Designing a minibinder against DarP

The target is the dual-action ribosomal maturation protein DarP from Legionellaceae.

Target sequence: MEDIKSKSQKKREADVLQKIGVKLIDLSKEKLDTLPLSPPLKQAILDAKKIKSHGAIRRQSQLIGKLMRADDSAAIIDAYEGLLAKERAQTAAFHELEQWRDRLINEGKDALTAFIDAYHPQDVQQLRQLVKKAIEEQQKQQNKGAARALFRFLRSCVE

Starting binder sequence: HSMSPEEKAELKELAKEAKSVIAEGEKLIKKVGKDGKDVAHELSDQIKKFKKGLDAGEPIETLEKLEDKVDFLMFLASLDVKAQQ

Here is the predicted structure of the unmutated complex.
Amino acid sequence: MEDIKSKSQKKREADVLQKIGVKLIDLSKEKLDTLPLSPPLKQAILDAKKIKSHGAIRRQSQLIGKLMRADDSAAIIDAYEGLLAKERAQTAAFHELEQWRDRLINEGKDALTAFIDAYHPQDVQQLRQLVKKAIEEQQKQQNKGAARALFRFLRSCVE
Amino acid sequence: HSMSPEEKAELKELAKEAKSVIAEGEKLIKKVGKDGKDVAHELSDQIKKFKKGLDAGEPIETLEKLEDKVDFLMFLASLDVKAQQ
């Protein structure tokens, strides 16, 4: 059941929609193509990417806000938040691989057992060799790429 | 202020691995589907920056940062390729 809204609440909601619409300007065209944008709204966002004048940007932002209110903004916002959530999850997955690399180098056998149990790599022998080389390079204070090679192996295990 | 023998060896190893990384990245670009076109474009641009840094003889720290960005975009590209399977 929809609550009765004051004039102040309607203004705040319109300001939020305009702010979200303006954030869409930063998306690539390919990402914009995935959102349920009406053609006028999509074109207004694409046009905004080309604007350099502060006054023209302000006017275009107001137009985008108006077009957001005329569009299915709930569907647009849901899709946009889904894009952001996907990007955060992908970034977190990459950092998890970096953490595994660091654990394998610094914690040794316990980390190796945990990784094998979690990911079941096809070539455990290569994993052991890459970890050994990365540990040796760290101990010698060398940077000949062993940690980078280990990371790329870990990435291949989760692809 | 001049590179030590250790720093020269490290740069040489990074340059050697970069050839393989770039080749793999370019291969991933070709495999990316329609939904991954923006990732493929970003990866292509980042590979160009990495190549330019290598050709310019940038410091190893700079080259490592450029390679990290390539690695991240290759990870994203590989996720797109996996999703097609």
């Amino acid at each position: 059941m929809e609550d009765i809204k004051s004039k102040s609440q309607k203004k705040r909601e319109a300001d939020v929609l305009q702010k979200i619409g303006v954030k869409l300007i930063d998306l690539s065209k390919e990402k914009l193509d995935t959102l349920p944008l009406s053609p006028p709204l999509k074109q207004a966002i694409l046009d905004a990417k080309k604007i350099k004048s502060h006054g023209a940007i302000r006017r275009q932002s107001q137009l985008i806000g108006k077009l957001m209110r005329a569009d299915d903004s709930a569907a647009i916002i849901d899709a946009y938040e889904g894009l952001l959530a996907k990007e955060r999850a992908q970034t977190a997955a990459f950092h998890e691989l970096e953490q595994w690399r660091d654990r394998l180098i610094n914690e040794g056998k316990d980390a190796l057992t945990a990784f094998i149990d979690a990911y079941h790599p096809q070539d455990v022998q290569q994993l052991r060799q890459l970890v050994k080389k990365a540990i040796e390079e760290q101990q010698k204070q060398q940077n000949k790429g062993a940690a980078r090679a280990l990371f790329r192996f870990l990435r291949s295990c989760v692809e | 202020h001049s590179m030590s023998p250790e720093e020269k060896a490290e740069l040489k190893e990074l340059a050697k691995e970069a050839k393989s990384v770039i080749a793999e990245g370019e291969k991933l670009i070709k495999k990316v589907g329609k939904d991954g076109k923006d990732v493929a474009h970003e990866l292509s641009d980042q590979i160009k920056k990495f190549k330019k840094g290598l050709d310019a003889g940038e410091p190893i720290e700079t080259l490592e940062k450029l390679e990290d960005k390539v690695d991240f975009l290759m990870f994203l590209a590989s996720l797109d390729v996996k999703a097609q399977q």

All structures and binding effects here are computed, and none has been tested by experiment.

The first variant, L76F, honestly looks like a large step backward in predicted binding. In the starting design, our first incumbent, L76 on the binder's third helix rests against target Q90. With phenylalanine there, no reliable bound arrangement emerges, which suggests that the ring is too bulky for this spot.

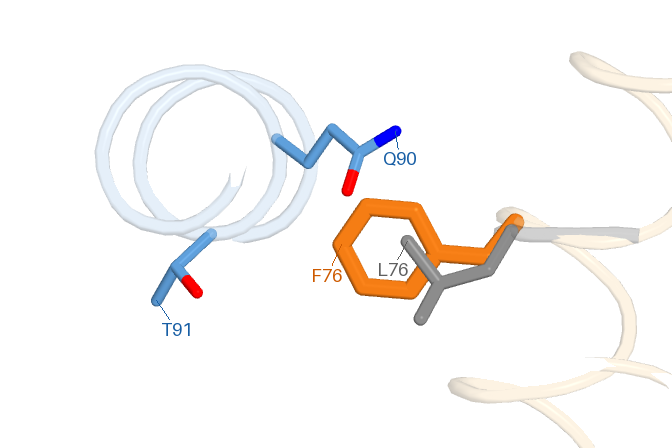
L76F overlaid on the earlier design's pose near target Q90 and T91, with the old side chain gray, the new one orange and target residues blue. Each close-up shows one of several predicted models, with close polar atoms joined by dashes; the description keeps to bonds found in a majority of the models.

The predicted outcome of F72R is a complex about as stable as before. F72, also on helix 3, lies against target F94. Arginine keeps that contact and adds a hydrogen bond to target T91, but binder E10 loses its bond to the backbone of target N143. Gains and losses may cancel, and the incumbent stays.

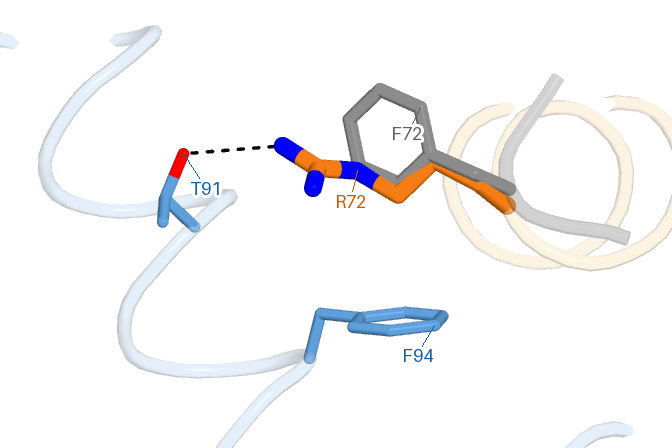
F72R with target T91 and F94.

With E6Q, the modeled complex strengthens. E6, early in the binder's first helix, has no lasting contact with the target, whereas glutamine hydrogen-bonds to the backbone of Q141 in a target loop. Its amide can donate a hydrogen bond, which a charged glutamate cannot, and this plausibly explains the gain. E6Q joins the incumbent.

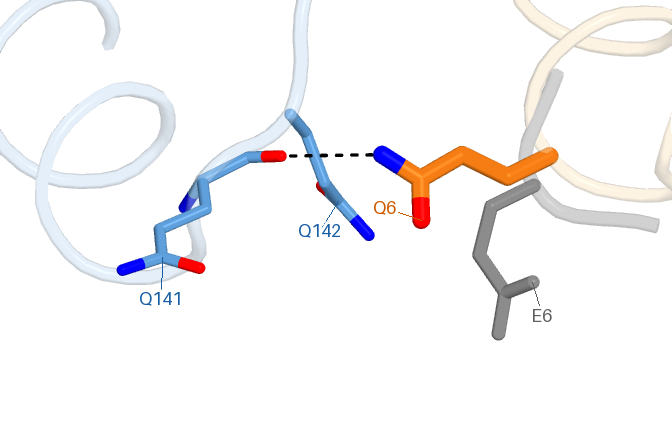
E6Q with target Q141 and Q142.

The effect of E67I+L76I+D80E, all on helix 3, is an improvement in predicted engagement. I67 gives up glutamate's salt bridges to target R148 and R152 and instead lies against R148, whose side chain has a hydrocarbon stretch suited to nonpolar partners. I76 keeps the contact with target Q90. The longer E80 reaches target K86 for a salt bridge, where aspartate had no stable partner. This variant cannot apportion the credit, and all three mutations are carried forward.

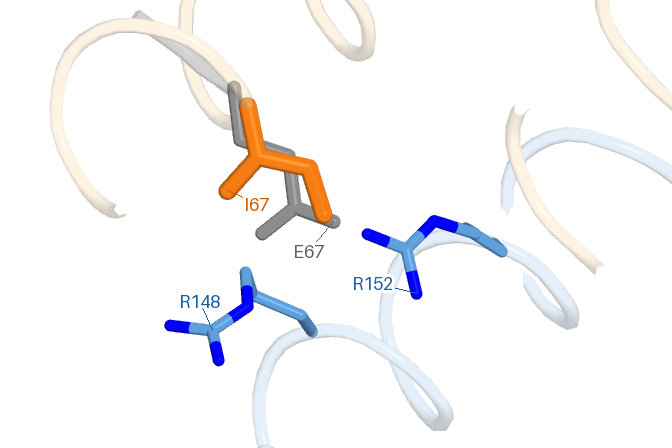
E67I with target R148 and R152.

Next comes E17D+E24Q+K37F, and binding drops, per the model. On helix 1, E17 lies against target R148 and R152 and pairs with their charges, while the shorter aspartate keeps only the bridge to R152. Q24 reduces a salt bridge with target R155 to a hydrogen bond. On helix 2, F37 loses lysine's glancing contact with target E30. Weaker pairing with the arginines is a possible cause, but no single mutation can be blamed, and none is kept.

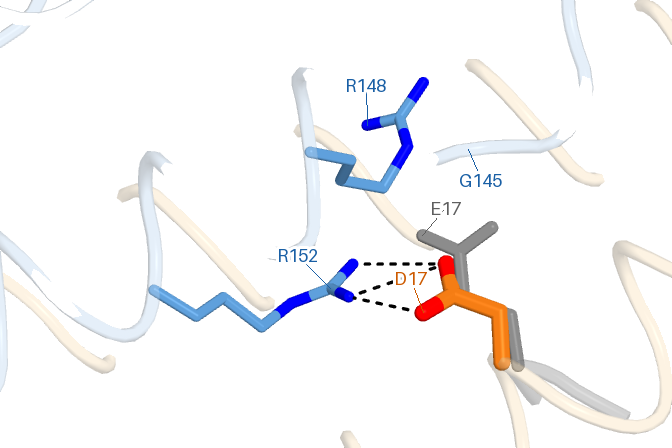
E17D with target G145, R148 and R152.

K37R+D71M+E80Q looks like a wash in the prediction. R37 only grazes target E30, as lysine does. On helix 3, M71 trades aspartate's salt bridge with target R152 for nonpolar contact along R148, F151 and R152, while Q80 gives up the bridge to target K86. The new packing may offset the lost charge pairs. The incumbent is unchanged.

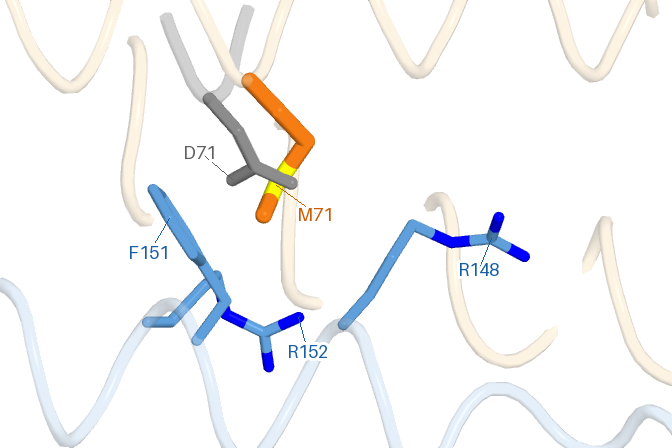
D71M with target R148, F151 and R152.

The computed outcome of E64N is a more stable complex. E64, on helix 3, hydrogen-bonds to target N143 and forms a salt bridge with R148, and asparagine merely brushes both. Elsewhere, binder E10 gains a hydrogen bond to the backbone of target N143 and binder E80 gains one to Q90, while a few other contacts fade. The local contacts do not explain the improvement, though a smaller, neutral residue may let the binder settle better. E64N enters the incumbent.

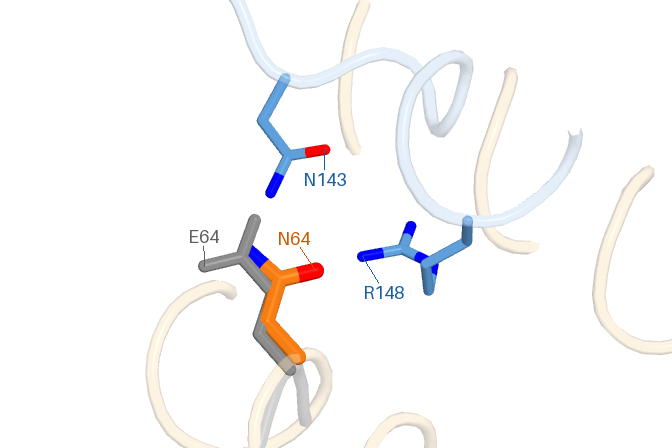
E64N with target N143 and R148.

Owing to E17L, the predicted complex weakens. Leucine still touches target R148 but cannot form glutamate's salt bridges to R148 and R152. Binder D71 also switches its pairing from R152 to R148, and binder I67 loses its contact with R148. A negative charge at position 17 seems to help organize this basic patch, so E17 stays.

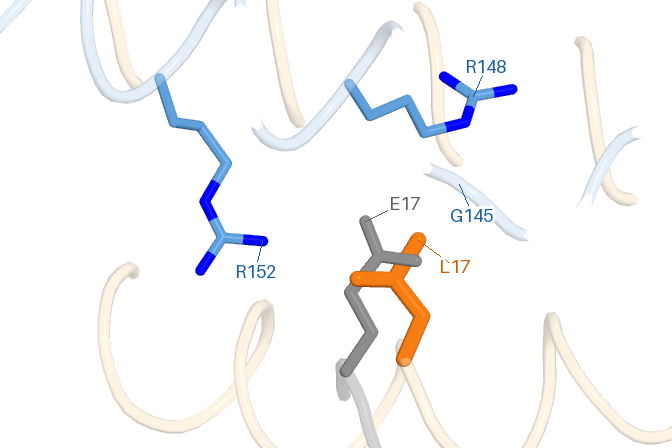
E17L with target G145, R148 and R152.

D71W reduces modeled engagement relative to the incumbent. Tryptophan lies against target R148 and R152, but the salt bridge from position 71 to R152 disappears, as does binder E17's packing against R152. Since methionine was tolerated here alongside other mutations, the large, rigid ring may matter as much as the lost charge. D71 remains.

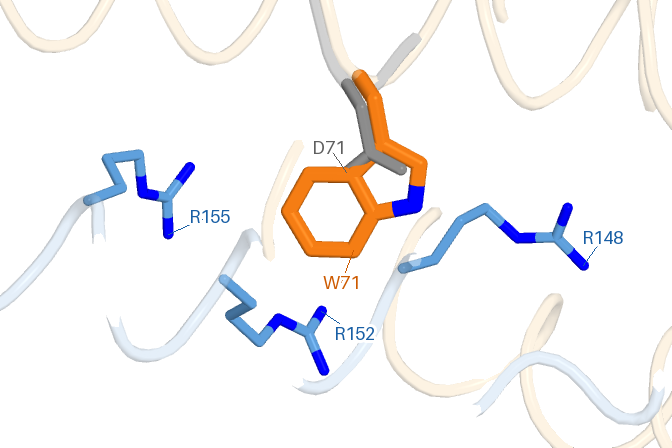
D71W with target R148, R152 and R155.

With F75P, binding falls sharply, per the model. F75, on helix 3, nestles among target A93, F94, L97 and R155, and the proline variant yields no dependable placement on the target. Proline removes the aromatic ring and lacks the backbone NH that a helix needs, so lost packing and a distorted helix are both likely culprits. F75 is retained.

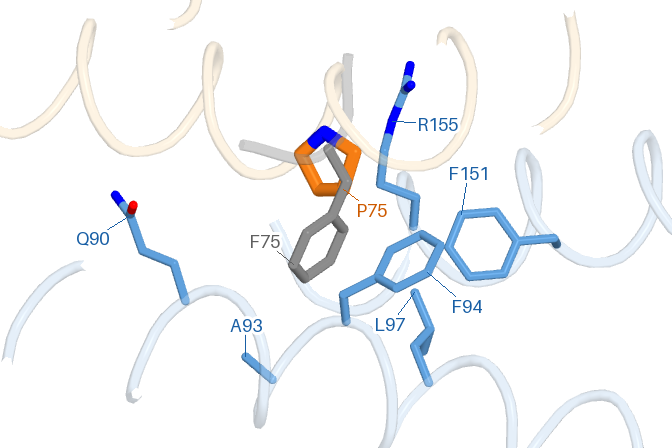
F75P overlaid on the earlier design's pose near target Q90, A93, F94, L97, F151 and R155.

Honestly, M74Q looks like a draw in predicted binding. Methionine on helix 3 leans on target R155, and glutamine hydrogen-bonds to it instead. Arginine offers both a hydrocarbon stem and a polar tip, so either partner apparently serves. The incumbent keeps M74.

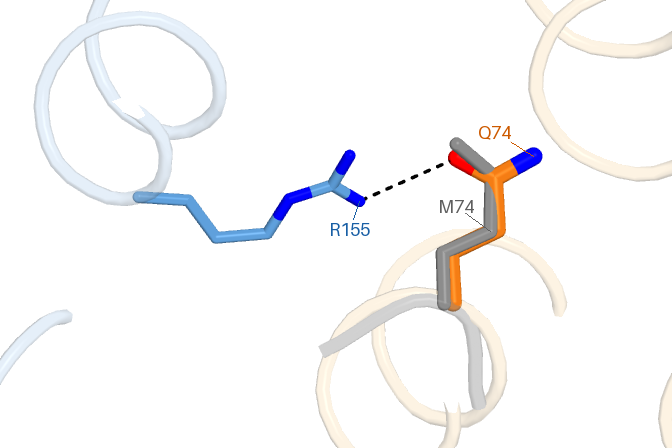
M74Q with target R155.

D68F leaves the computed stability about where it was. D68, on helix 3, only skims target R148, whereas phenylalanine reaches target F94. Binder E42 also picks up a salt bridge with target K31. These additions bring no clear benefit, for reasons the contacts do not reveal, and the mutation is not kept.

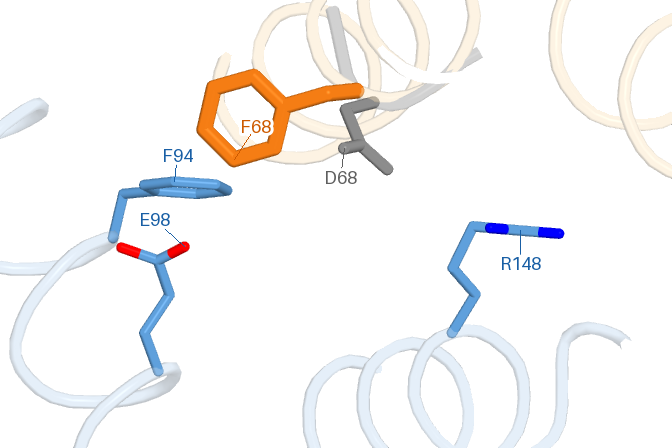
D68F with target F94, E98 and R148.

With L28Y, the modeled complex stays about as strong as before. L28, on helix 1, makes only slight contact with target R155. Tyrosine lies against R155 and E159 and hydrogen-bonds to the latter. E159 ends the target chain shown and may be too mobile to reward the extra contact. The incumbent stands.

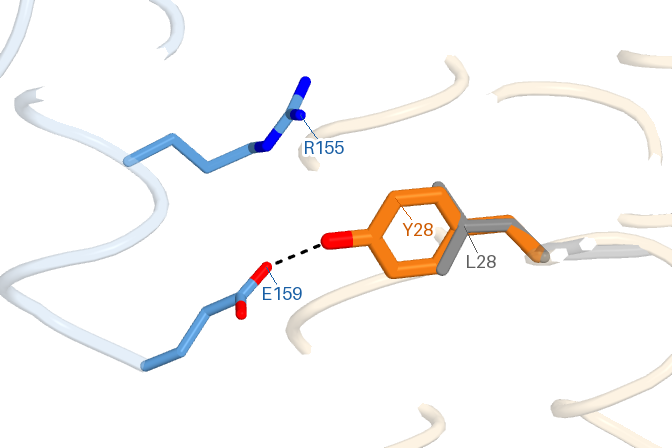
L28Y with target R155 and E159.

E17D alone gives predicted engagement comparable to the incumbent's. Aspartate again keeps the salt bridge to target R152 while losing the bridge to R148 and the packing against both. Set beside E17L, this suggests that charge matters more than length here. It also points to E24Q, K37F or the combination as the cause of the earlier triple variant's drop, although the incumbent has since gained E64N. E17 is kept.

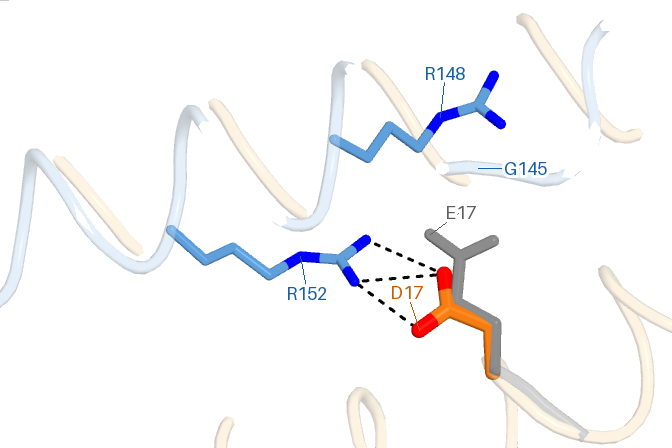
E17D with target G145, R148 and R152.

Trying I76L, a return to the starting residue, lowers binding in the model. Both side chains rest on target Q90, but with leucine, binder E80 loses its hydrogen bond to Q90. Isoleucine's branching close to the backbone may seat this stretch of helix 3 better. This variant isolates position 76 and supports keeping isoleucine.

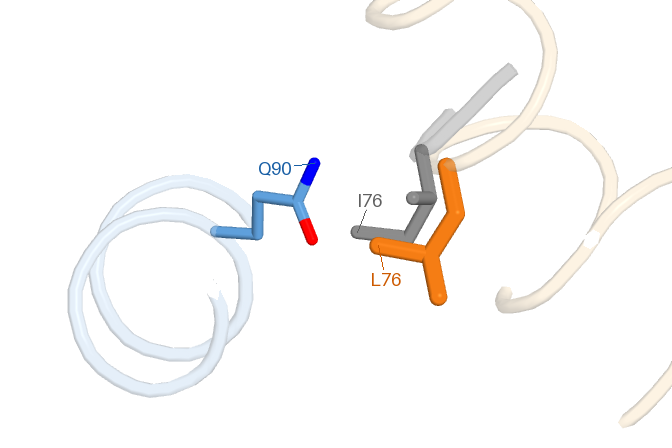
I76L with target Q90.

The best design overall is therefore E6Q+E64N+E67I+L76I+D80E, which is predicted to bind far better than the start, with a confidently modeled interface.

Final binder sequence: HSMSPQEKAELKELAKEAKSVIAEGEKLIKKVGKDGKDVAHELSDQIKKFKKGLDAGEPIETLNKLIDKVDFLMFIASLEVKAQQ

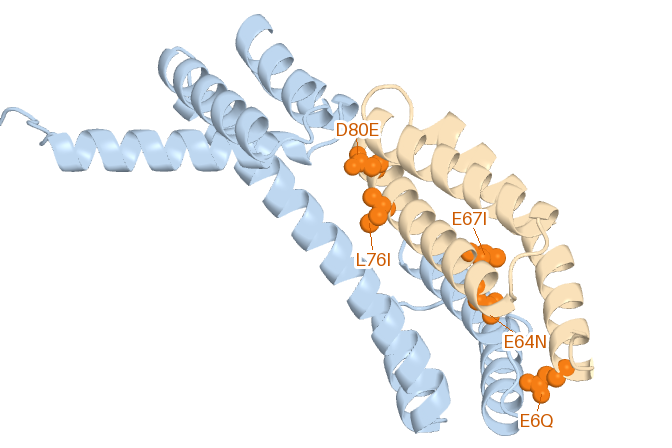
The whole final complex, with the target pale blue, the binder pale orange and the side chains that differ from the start as orange spheres.

The predictions favor a binder whose third helix presents a nonpolar core, with F75 against target A93, F94, L97 and R155, and I76 and L79 against target Q90. At binder position 76, isoleucine is preferred to leucine. Around this core, the modeled interface pairs acidic binder residues with basic target ones: E17 with R148 and R152, D71 with R152, E24 with R155 and E80 with K86. The evidence for needing a charge is clearest at position 17, where aspartate also serves.

Acid is not favored everywhere on the binder. The predictions prefer neutral amides at positions 6 and 64, near the target loop holding Q141 and N143, and the best design has isoleucine at 67, though that mutation was never tested alone. Binder positions 28, 68, 72 and 74 tolerate the substitutions tried, without a clear gain. The changes to avoid are proline at 75, phenylalanine at 76, tryptophan at 71 and leucine in place of the acid at 17.